The starting design was an 86-residue minibinder, modelled against a MaoC family dehydratase from Alphaproteobacteria. It laid its first helix across a largely nonpolar helical surface of the target, while its strands and loops reached the neighbouring target strands. Structures and outcomes alike were computed, and no binding was measured.

Target sequence: MAGQPLPPINGYFFEDLEIGQRFASRRVTVTEDAIIRFALEWDPHAFHIDREEANESMFGGLIGSGLQTLLLTSRMLYDSGLFQGTALAGLGVGELRFLKPLLPGDTIGAVTEIVDKSVSRNPTRGKVRIRIQTLNQRGDLILSHTREMLLARRS

Starting binder sequence: SPLTEEDFRYFMLIILLMEIKGEDEETREMIKEKIKKIKNPKLRKYLEALDEAAKEDDDDFEAGANVDPENNKIHAILGDEEFEIS

In that model, the binder's Leu13, Leu16 and Leu17 lay against a patch formed by target Phe38, Trp42, Leu67, Leu70 and Leu71. From the second helix, Lys34 reached target Glu41, and on the first strand Ala65 made a backbone hydrogen bond with target Gly90. Every edit below was to the binder, and each variant was compared with its parent sequence, the best design up to that point.

## Variant 1: Val67Ile

Val67, on the first strand, only grazed target Tyr78. With Val67Ile, predicted binding rose. Isoleucine packed against the tyrosine, probably because its extra carbon closed a small gap while preserving the branched shape that suits a strand. This variant became the parent sequence.

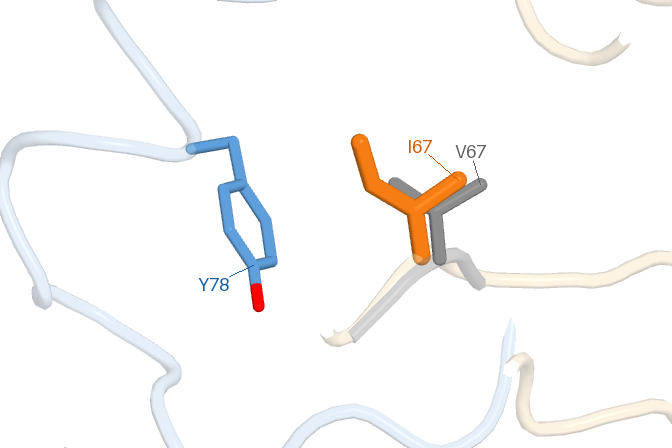
Val67Ile beside target Tyr78, with the old side chain gray, the new one orange and target residues blue. Only one of the repeated predictions is pictured each time, with dashes for its possible hydrogen bonds; only those that persist from model to model count as bonds in the text.

## Variant 2: Glu19Met + Ile20Val

In the first helix, Glu19 lay against target Gly92 and Val93, and Ile20 against target Val93 and Leu96. Following these edits, the modelled complex was much less stable. Met19 added contact with target Gly90, but the shorter Val20 no longer reached Val93. Looser packing may have contributed, though the edits' effects could not be separated. Neither was kept.

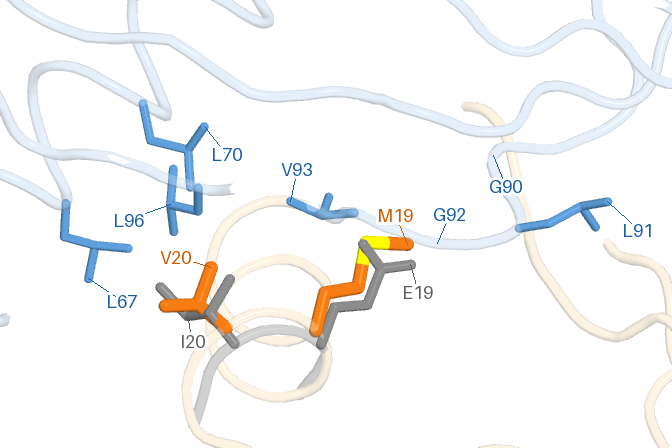
Glu19Met + Ile20Val near target Gly90, Gly92, Val93 and Leu96.

## Variant 3: Arg9Leu + Ala65Pro

Arg9, in the first helix, rested on target Leu71, and Ala65 made the backbone hydrogen bond to target Gly90. Carrying both edits, the binder was severely impaired in predicted binding. Both new residues only brushed the target, and the hydrogen bond disappeared. Proline lacks an amide hydrogen and restricts the backbone, which plausibly disrupted strand pairing, although Leu9 may also have cost something. The parent sequence stood.

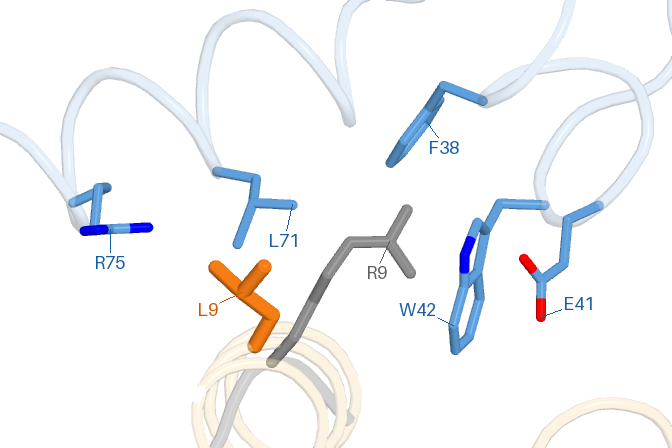
Arg9Leu near target Glu41, Leu71 and Arg75.

## Variant 4: Pro69Phe + Glu70Lys

In the loop after the first strand, Pro69 touched target Tyr78, while Glu70 barely reached target Tyr78 and Gln84. With the pair changed, binding rose in the model. Phe69 packed against both Tyr78 and Arg75 of the target, and Lys70 settled on Gln84. An aromatic ring offers a broad face to tyrosine and arginine, so it may have helped, but either edit could explain the gain. Both entered the parent sequence.

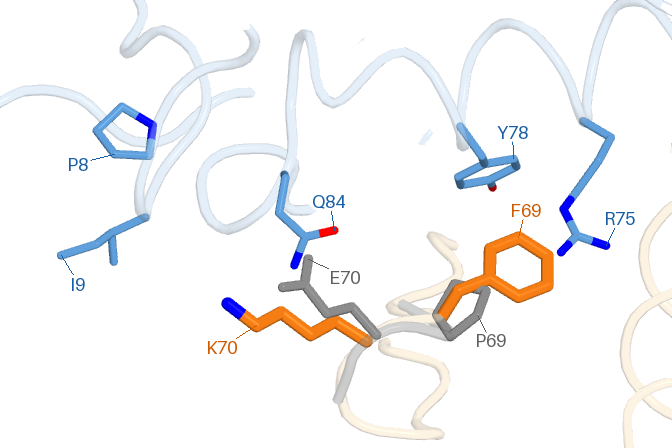
Pro69Phe + Glu70Lys beside target Arg75, Tyr78 and Gln84.

## Variant 5: Glu62His + Ile77Pro

In the parent sequence, the loop residue Glu62 skimmed target Leu91, and Ile77, on the second strand, lay against target Ala89. After these edits, the complex was predicted to be far less stable. The binder could not be placed reliably, so there were no new contacts to interpret. Proline may have distorted the strand, or losing the acid near target Arg125 and Lys127 may have mattered. Both edits were dropped.

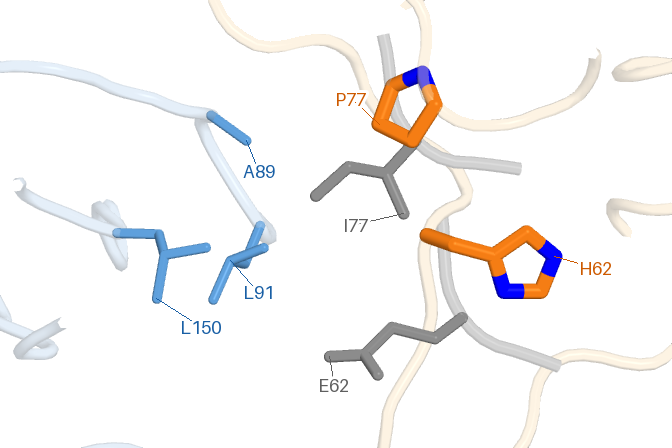
Glu62His + Ile77Pro, superimposed on the parent's pose, near target Ala89, Leu91 and Leu150.

## Variant 6: Leu13Asn + Lys34Ala

Leu13 sat among target Phe38, Trp42 and Leu71, while Lys34 lay on target Trp42 and hydrogen-bonded to the backbone of target Glu41. The edited binder was greatly impaired in modelled binding. Asn13 retained only Trp42, and Ala34 made no lasting contact. A polar amide in a greasy patch and the loss of lysine's reach were both plausible causes. The variant was set aside.

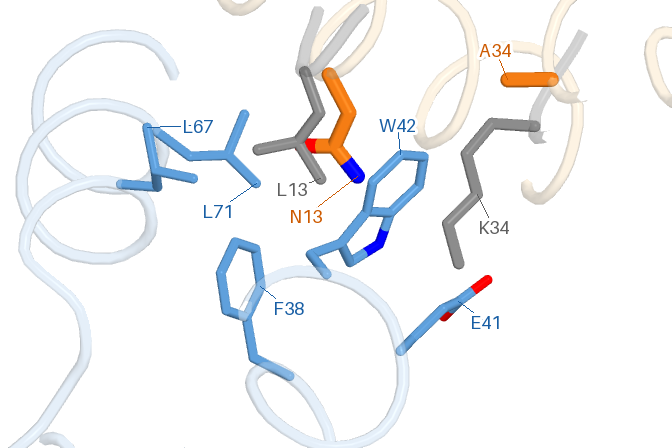
Leu13Asn + Lys34Ala near target Phe38, Glu41, Trp42 and Leu71.

## Variant 7: Glu19Met

Glu19 packed against target Gly92 and Val93, and in this parent sequence it also hydrogen-bonded to the Val93 backbone. With Glu19Met alone, predicted binding dropped. Methionine kept the packing, added target Leu91 and made a backbone hydrogen bond to Val93, so the local contacts did not explain the decline. Farther off, the binder's Arg9 lost a salt bridge with target Glu41. Glu19 stayed.

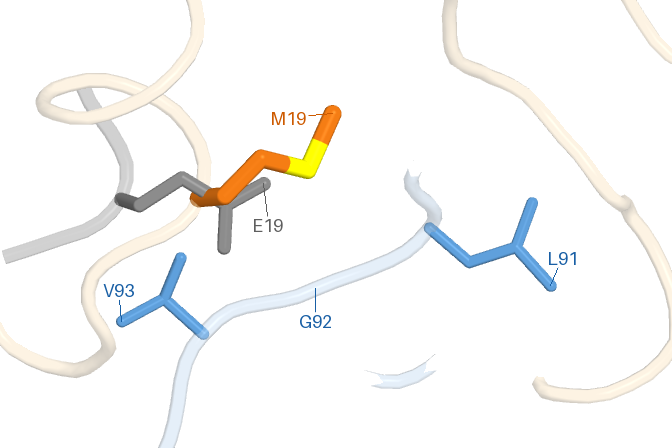
Glu19Met beside target Leu91, Gly92 and Val93.

## Variant 8: Arg9Glu

Arg9 formed that salt bridge with target Glu41 and also lay against target Leu71. Following Arg9Glu, the computed complex was less stable. Glu9 lost the bridge and hardly reached Leu71. Like leucine earlier, it was shorter than arginine and lacked its positive charge, which probably suited this site poorly. Salt bridges gained by the binder's Lys34 and Glu62 did not make up the difference, and Arg9 was retained.

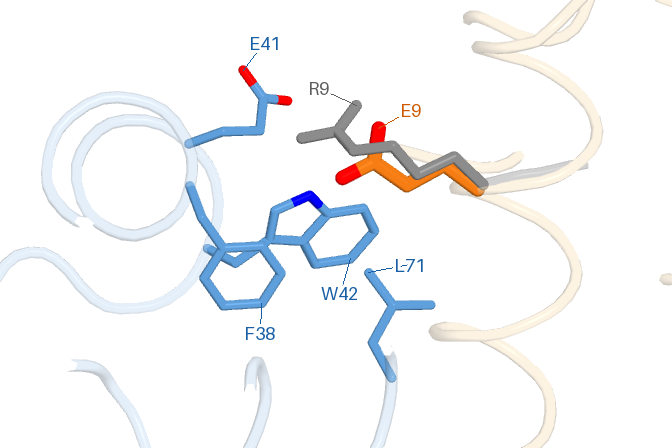
Arg9Glu near target Glu41 and Leu71.

## Variant 9: Leu13Glu

Leu13 occupied the middle of the first helix's contact face, against target Phe38, Trp42 and Leu71. Carrying Leu13Glu, the binder fell far below the parent sequence in predicted binding, and no dependable bound arrangement emerged. Burying a carboxylate among nonpolar side chains strips away its water without supplying a partner, the likely reason this single edit cost so much. It was discarded.

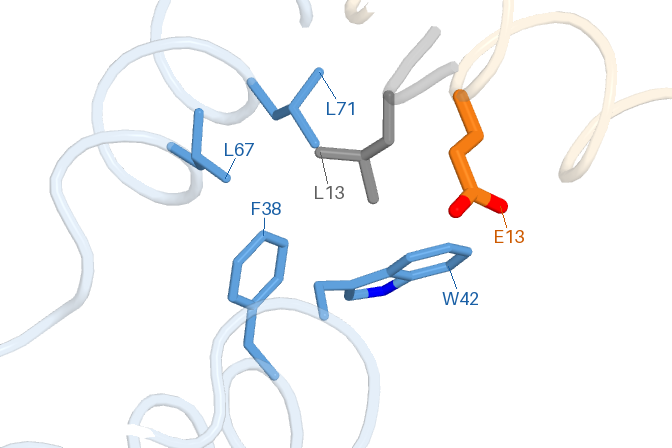
Leu13Glu among target Phe38, Trp42, Leu67 and Leu71.

## Variant 10: Leu13Trp + Ile14Tyr

Beside Leu13 and its nonpolar patch, Ile14 made only glancing contact with target Trp42. With aromatic residues at both positions, modelled binding dropped sharply. The binder's placement was again uncertain. The large rings may have crowded the helix away from the target, though neither could be blamed individually. The parent sequence was unchanged.

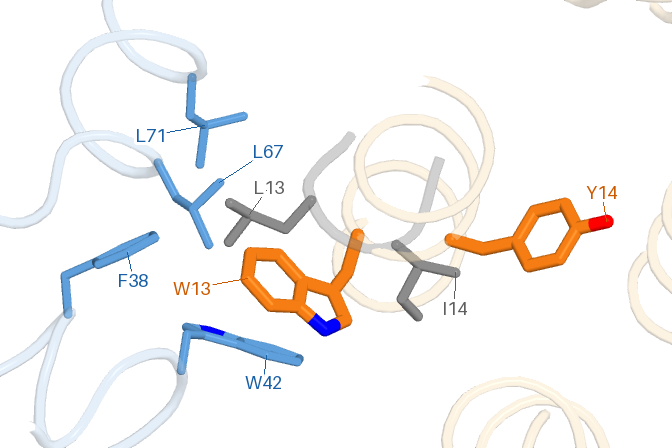
Leu13Trp + Ile14Tyr near target Phe38, Trp42, Leu67 and Leu71.

## Variant 11: Leu17His

One helical turn beyond position 13, Leu17 packed against target Trp42 and Leu67. Following Leu17His, the predicted complex was much less stable. Histidine touched the same residues, but touching a surface does not guarantee suiting it. Its flat, polar ring probably fitted less well than leucine and was costlier to bury. Leu17 remained.

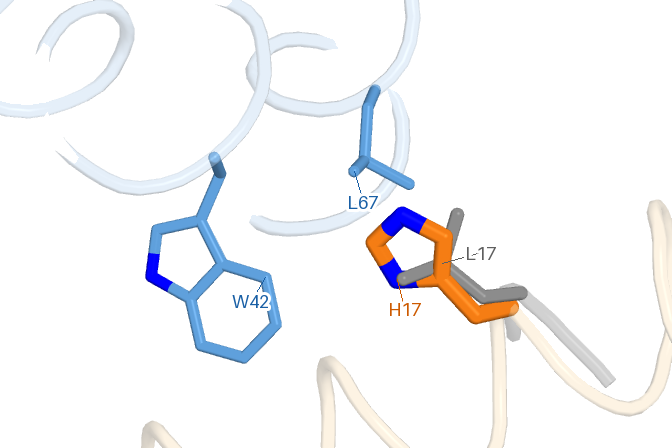
Leu17His against target Trp42 and Leu67.

## Variant 12: Leu13Val + Asn66Ser

Leu13 contacted target Phe38, Trp42 and Leu71, while Asn66, on the first strand, lay against target Ala87 and hydrogen-bonded to its backbone. With both edits, the binder was improved in predicted binding. Val13 kept leucine's partners and added target Leu67, whereas Ser66 kept the packing but lost the hydrogen bond.

Nearby, the binder's Ile14, Leu16 and Ile20 gained contact with target Trp42, Leu71 and Leu70, respectively. A smaller nonpolar residue may have let the helix settle closer, although serine's share was unknown. This variant became the parent sequence.

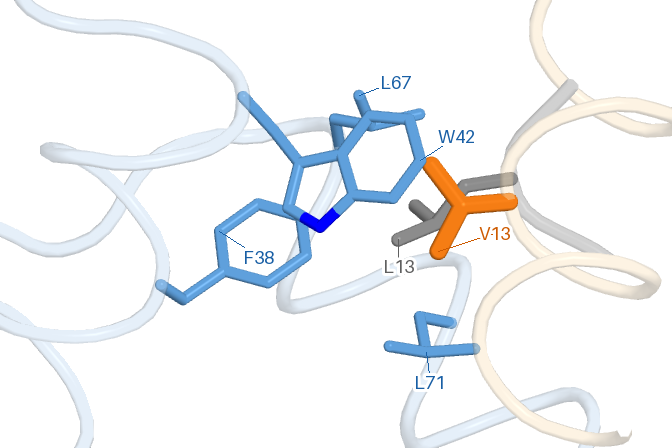
Leu13Val among target Phe38, Trp42, Leu67 and Leu71.

## Variant 13: Glu29Lys + Ala54Lys

Neither Glu29, in the second helix, nor Ala54, in the third, touched the target consistently. With lysine at both positions, binding held roughly steady in the model. Lys29 stayed clear, while Lys54 hydrogen-bonded to the backbone of target Leu91. Such a bond may gain little when it merely replaces one to water, and the binder's Glu5 also lost its salt bridge with target Arg75. Neither edit was adopted.

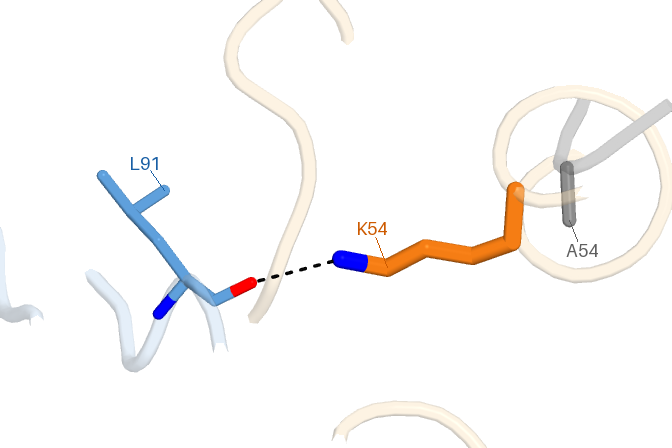
Ala54Lys near target Leu91.

## Variant 14: Ile15His + Glu19Met

Ile15, in the first helix, had no lasting target contact, and Glu19 lay on target Gly92 and Val93. Following the edits, the modelled complex was about equally stable. His15 hydrogen-bonded to the backbone of target Gly90, and Met19 spread along the target from Gly90 to Val93. However, the binder's Val13 lost target Phe38 and Leu17 lost target Trp42, so gains and losses may have cancelled. The pair was not carried forward.

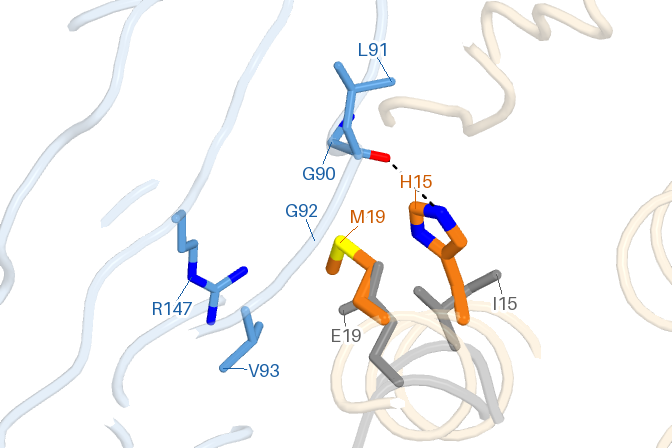
Ile15His + Glu19Met beside target Gly90, Leu91, Gly92 and Val93.

## Variant 15: Lys34Leu

Lys34 lay across target Trp42 and engaged target Glu41 through both a salt bridge and a hydrogen bond to its backbone. Carrying Lys34Leu, the binder was heavily impaired in computed binding. Leucine still touched Trp42 but lost the polar links. Together with the earlier alanine variant, this suggested that the site favored a long side chain with a charged, hydrogen-bonding tip. Lys34 was kept.

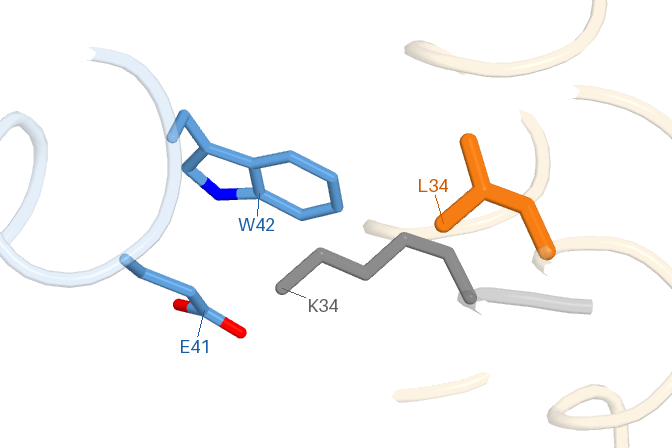
Lys34Leu beside target Glu41 and Trp42.

## Variant 16: Ile15His

Ile15 made no regular contact with the target. With Ile15His alone, predicted binding stayed about level. Histidine only brushed target Gly90, without the hydrogen bond seen alongside Met19, so this position probably lay too near the interface's edge to matter much. The parent sequence stood.

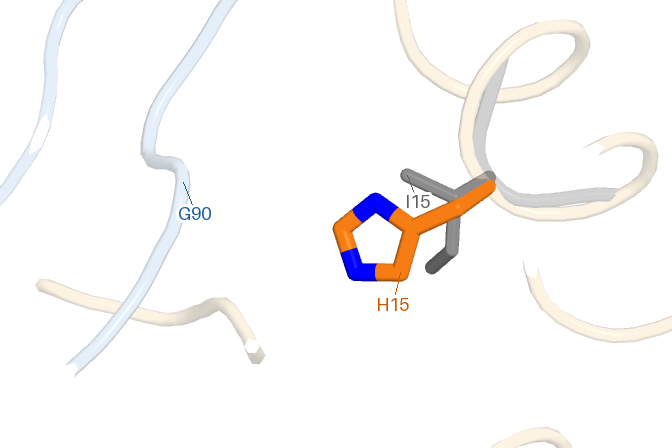
Ile15His near target Gly90.

## Variant 17: Met30Phe

Met30, in the second helix, lightly touched target Trp42. After Met30Phe, the predicted complex was about as stable as before. The ring packed against Trp42, while the binder's Glu62 lost its salt bridge with target Arg125. The added packing may have been too peripheral to help, or was offset by that loss. The edit was not retained.

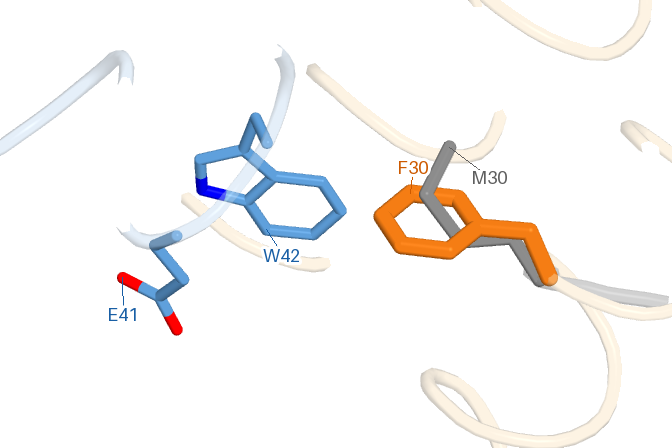
Met30Phe near target Glu41 and Trp42.

## Variant 18: Val13Ile + Phe69Ile

Val13 nestled among target Phe38, Trp42, Leu67 and Leu71, while Phe69 covered target Arg75 and Tyr78. Carrying isoleucine at both positions, the binder was far weaker in predicted binding. Ile13 lost Leu67, Ile69 lost Tyr78, and the neighbouring Ile67 lost its backbone hydrogen bond to that tyrosine. Extra bulk at 13, loss of the ring at 69, or both could have been responsible. Neither edit was kept.

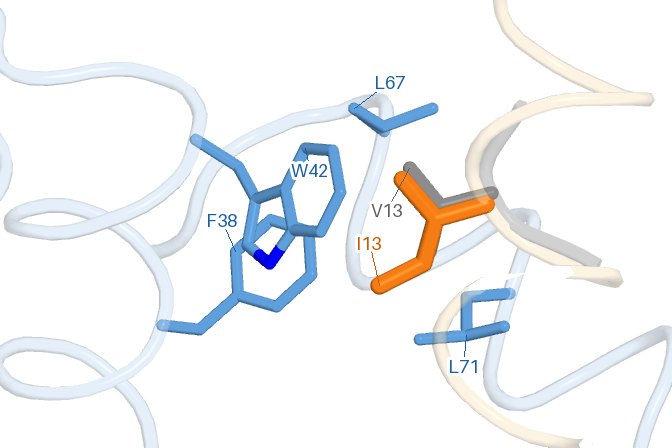
Val13Ile among target Phe38, Trp42, Leu67 and Leu71.

## The resulting design

The best design overall was variant 12, carrying Leu13Val + Asn66Ser + Val67Ile + Pro69Phe + Glu70Lys. Its interface was modelled with confidence, and its predicted binding was far better than that of the starting design.

Final binder sequence: SPLTEEDFRYFMVIILLMEIKGEDEETREMIKEKIKKIKNPKLRKYLEALDEAAKEDDDDFEAGASIDFKNNKIHAILGDEEFEIS

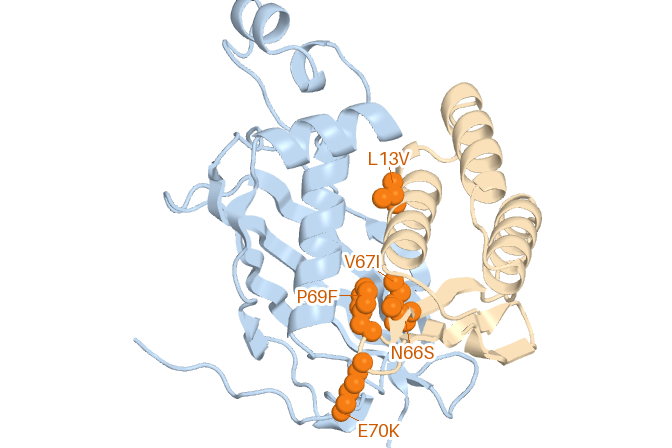
The whole final complex, with the target pale blue, the binder pale orange and side chains that differ from the start as orange spheres.

The predictions favored a snug, nonpolar first helix against target Phe38, Trp42, Leu67, Leu70 and Leu71. Valine or leucine suited binder position 13, with valine in the best design, and leucine suited 17. Beside that patch, they favored Lys34 and Arg9, long positive side chains within reach of target Glu41. Around target Arg75, Tyr78 and Gln84, they favored isoleucine at binder position 67 and the pairing of Phe69 with Lys70, with Ala65 preserving the backbone link to target Gly90.

The clearest things to avoid were glutamate at binder position 13, histidine at 17 and the loss of the positive side chain at 34 or 9. Large rings at 13 and 14, the isoleucine pair at 13 and 69, and prolines in the strands also fared badly, though only in combined edits. Methionine at 19 never improved a design, and added contacts from positions 15, 30 and 54 brought no clear predicted gain.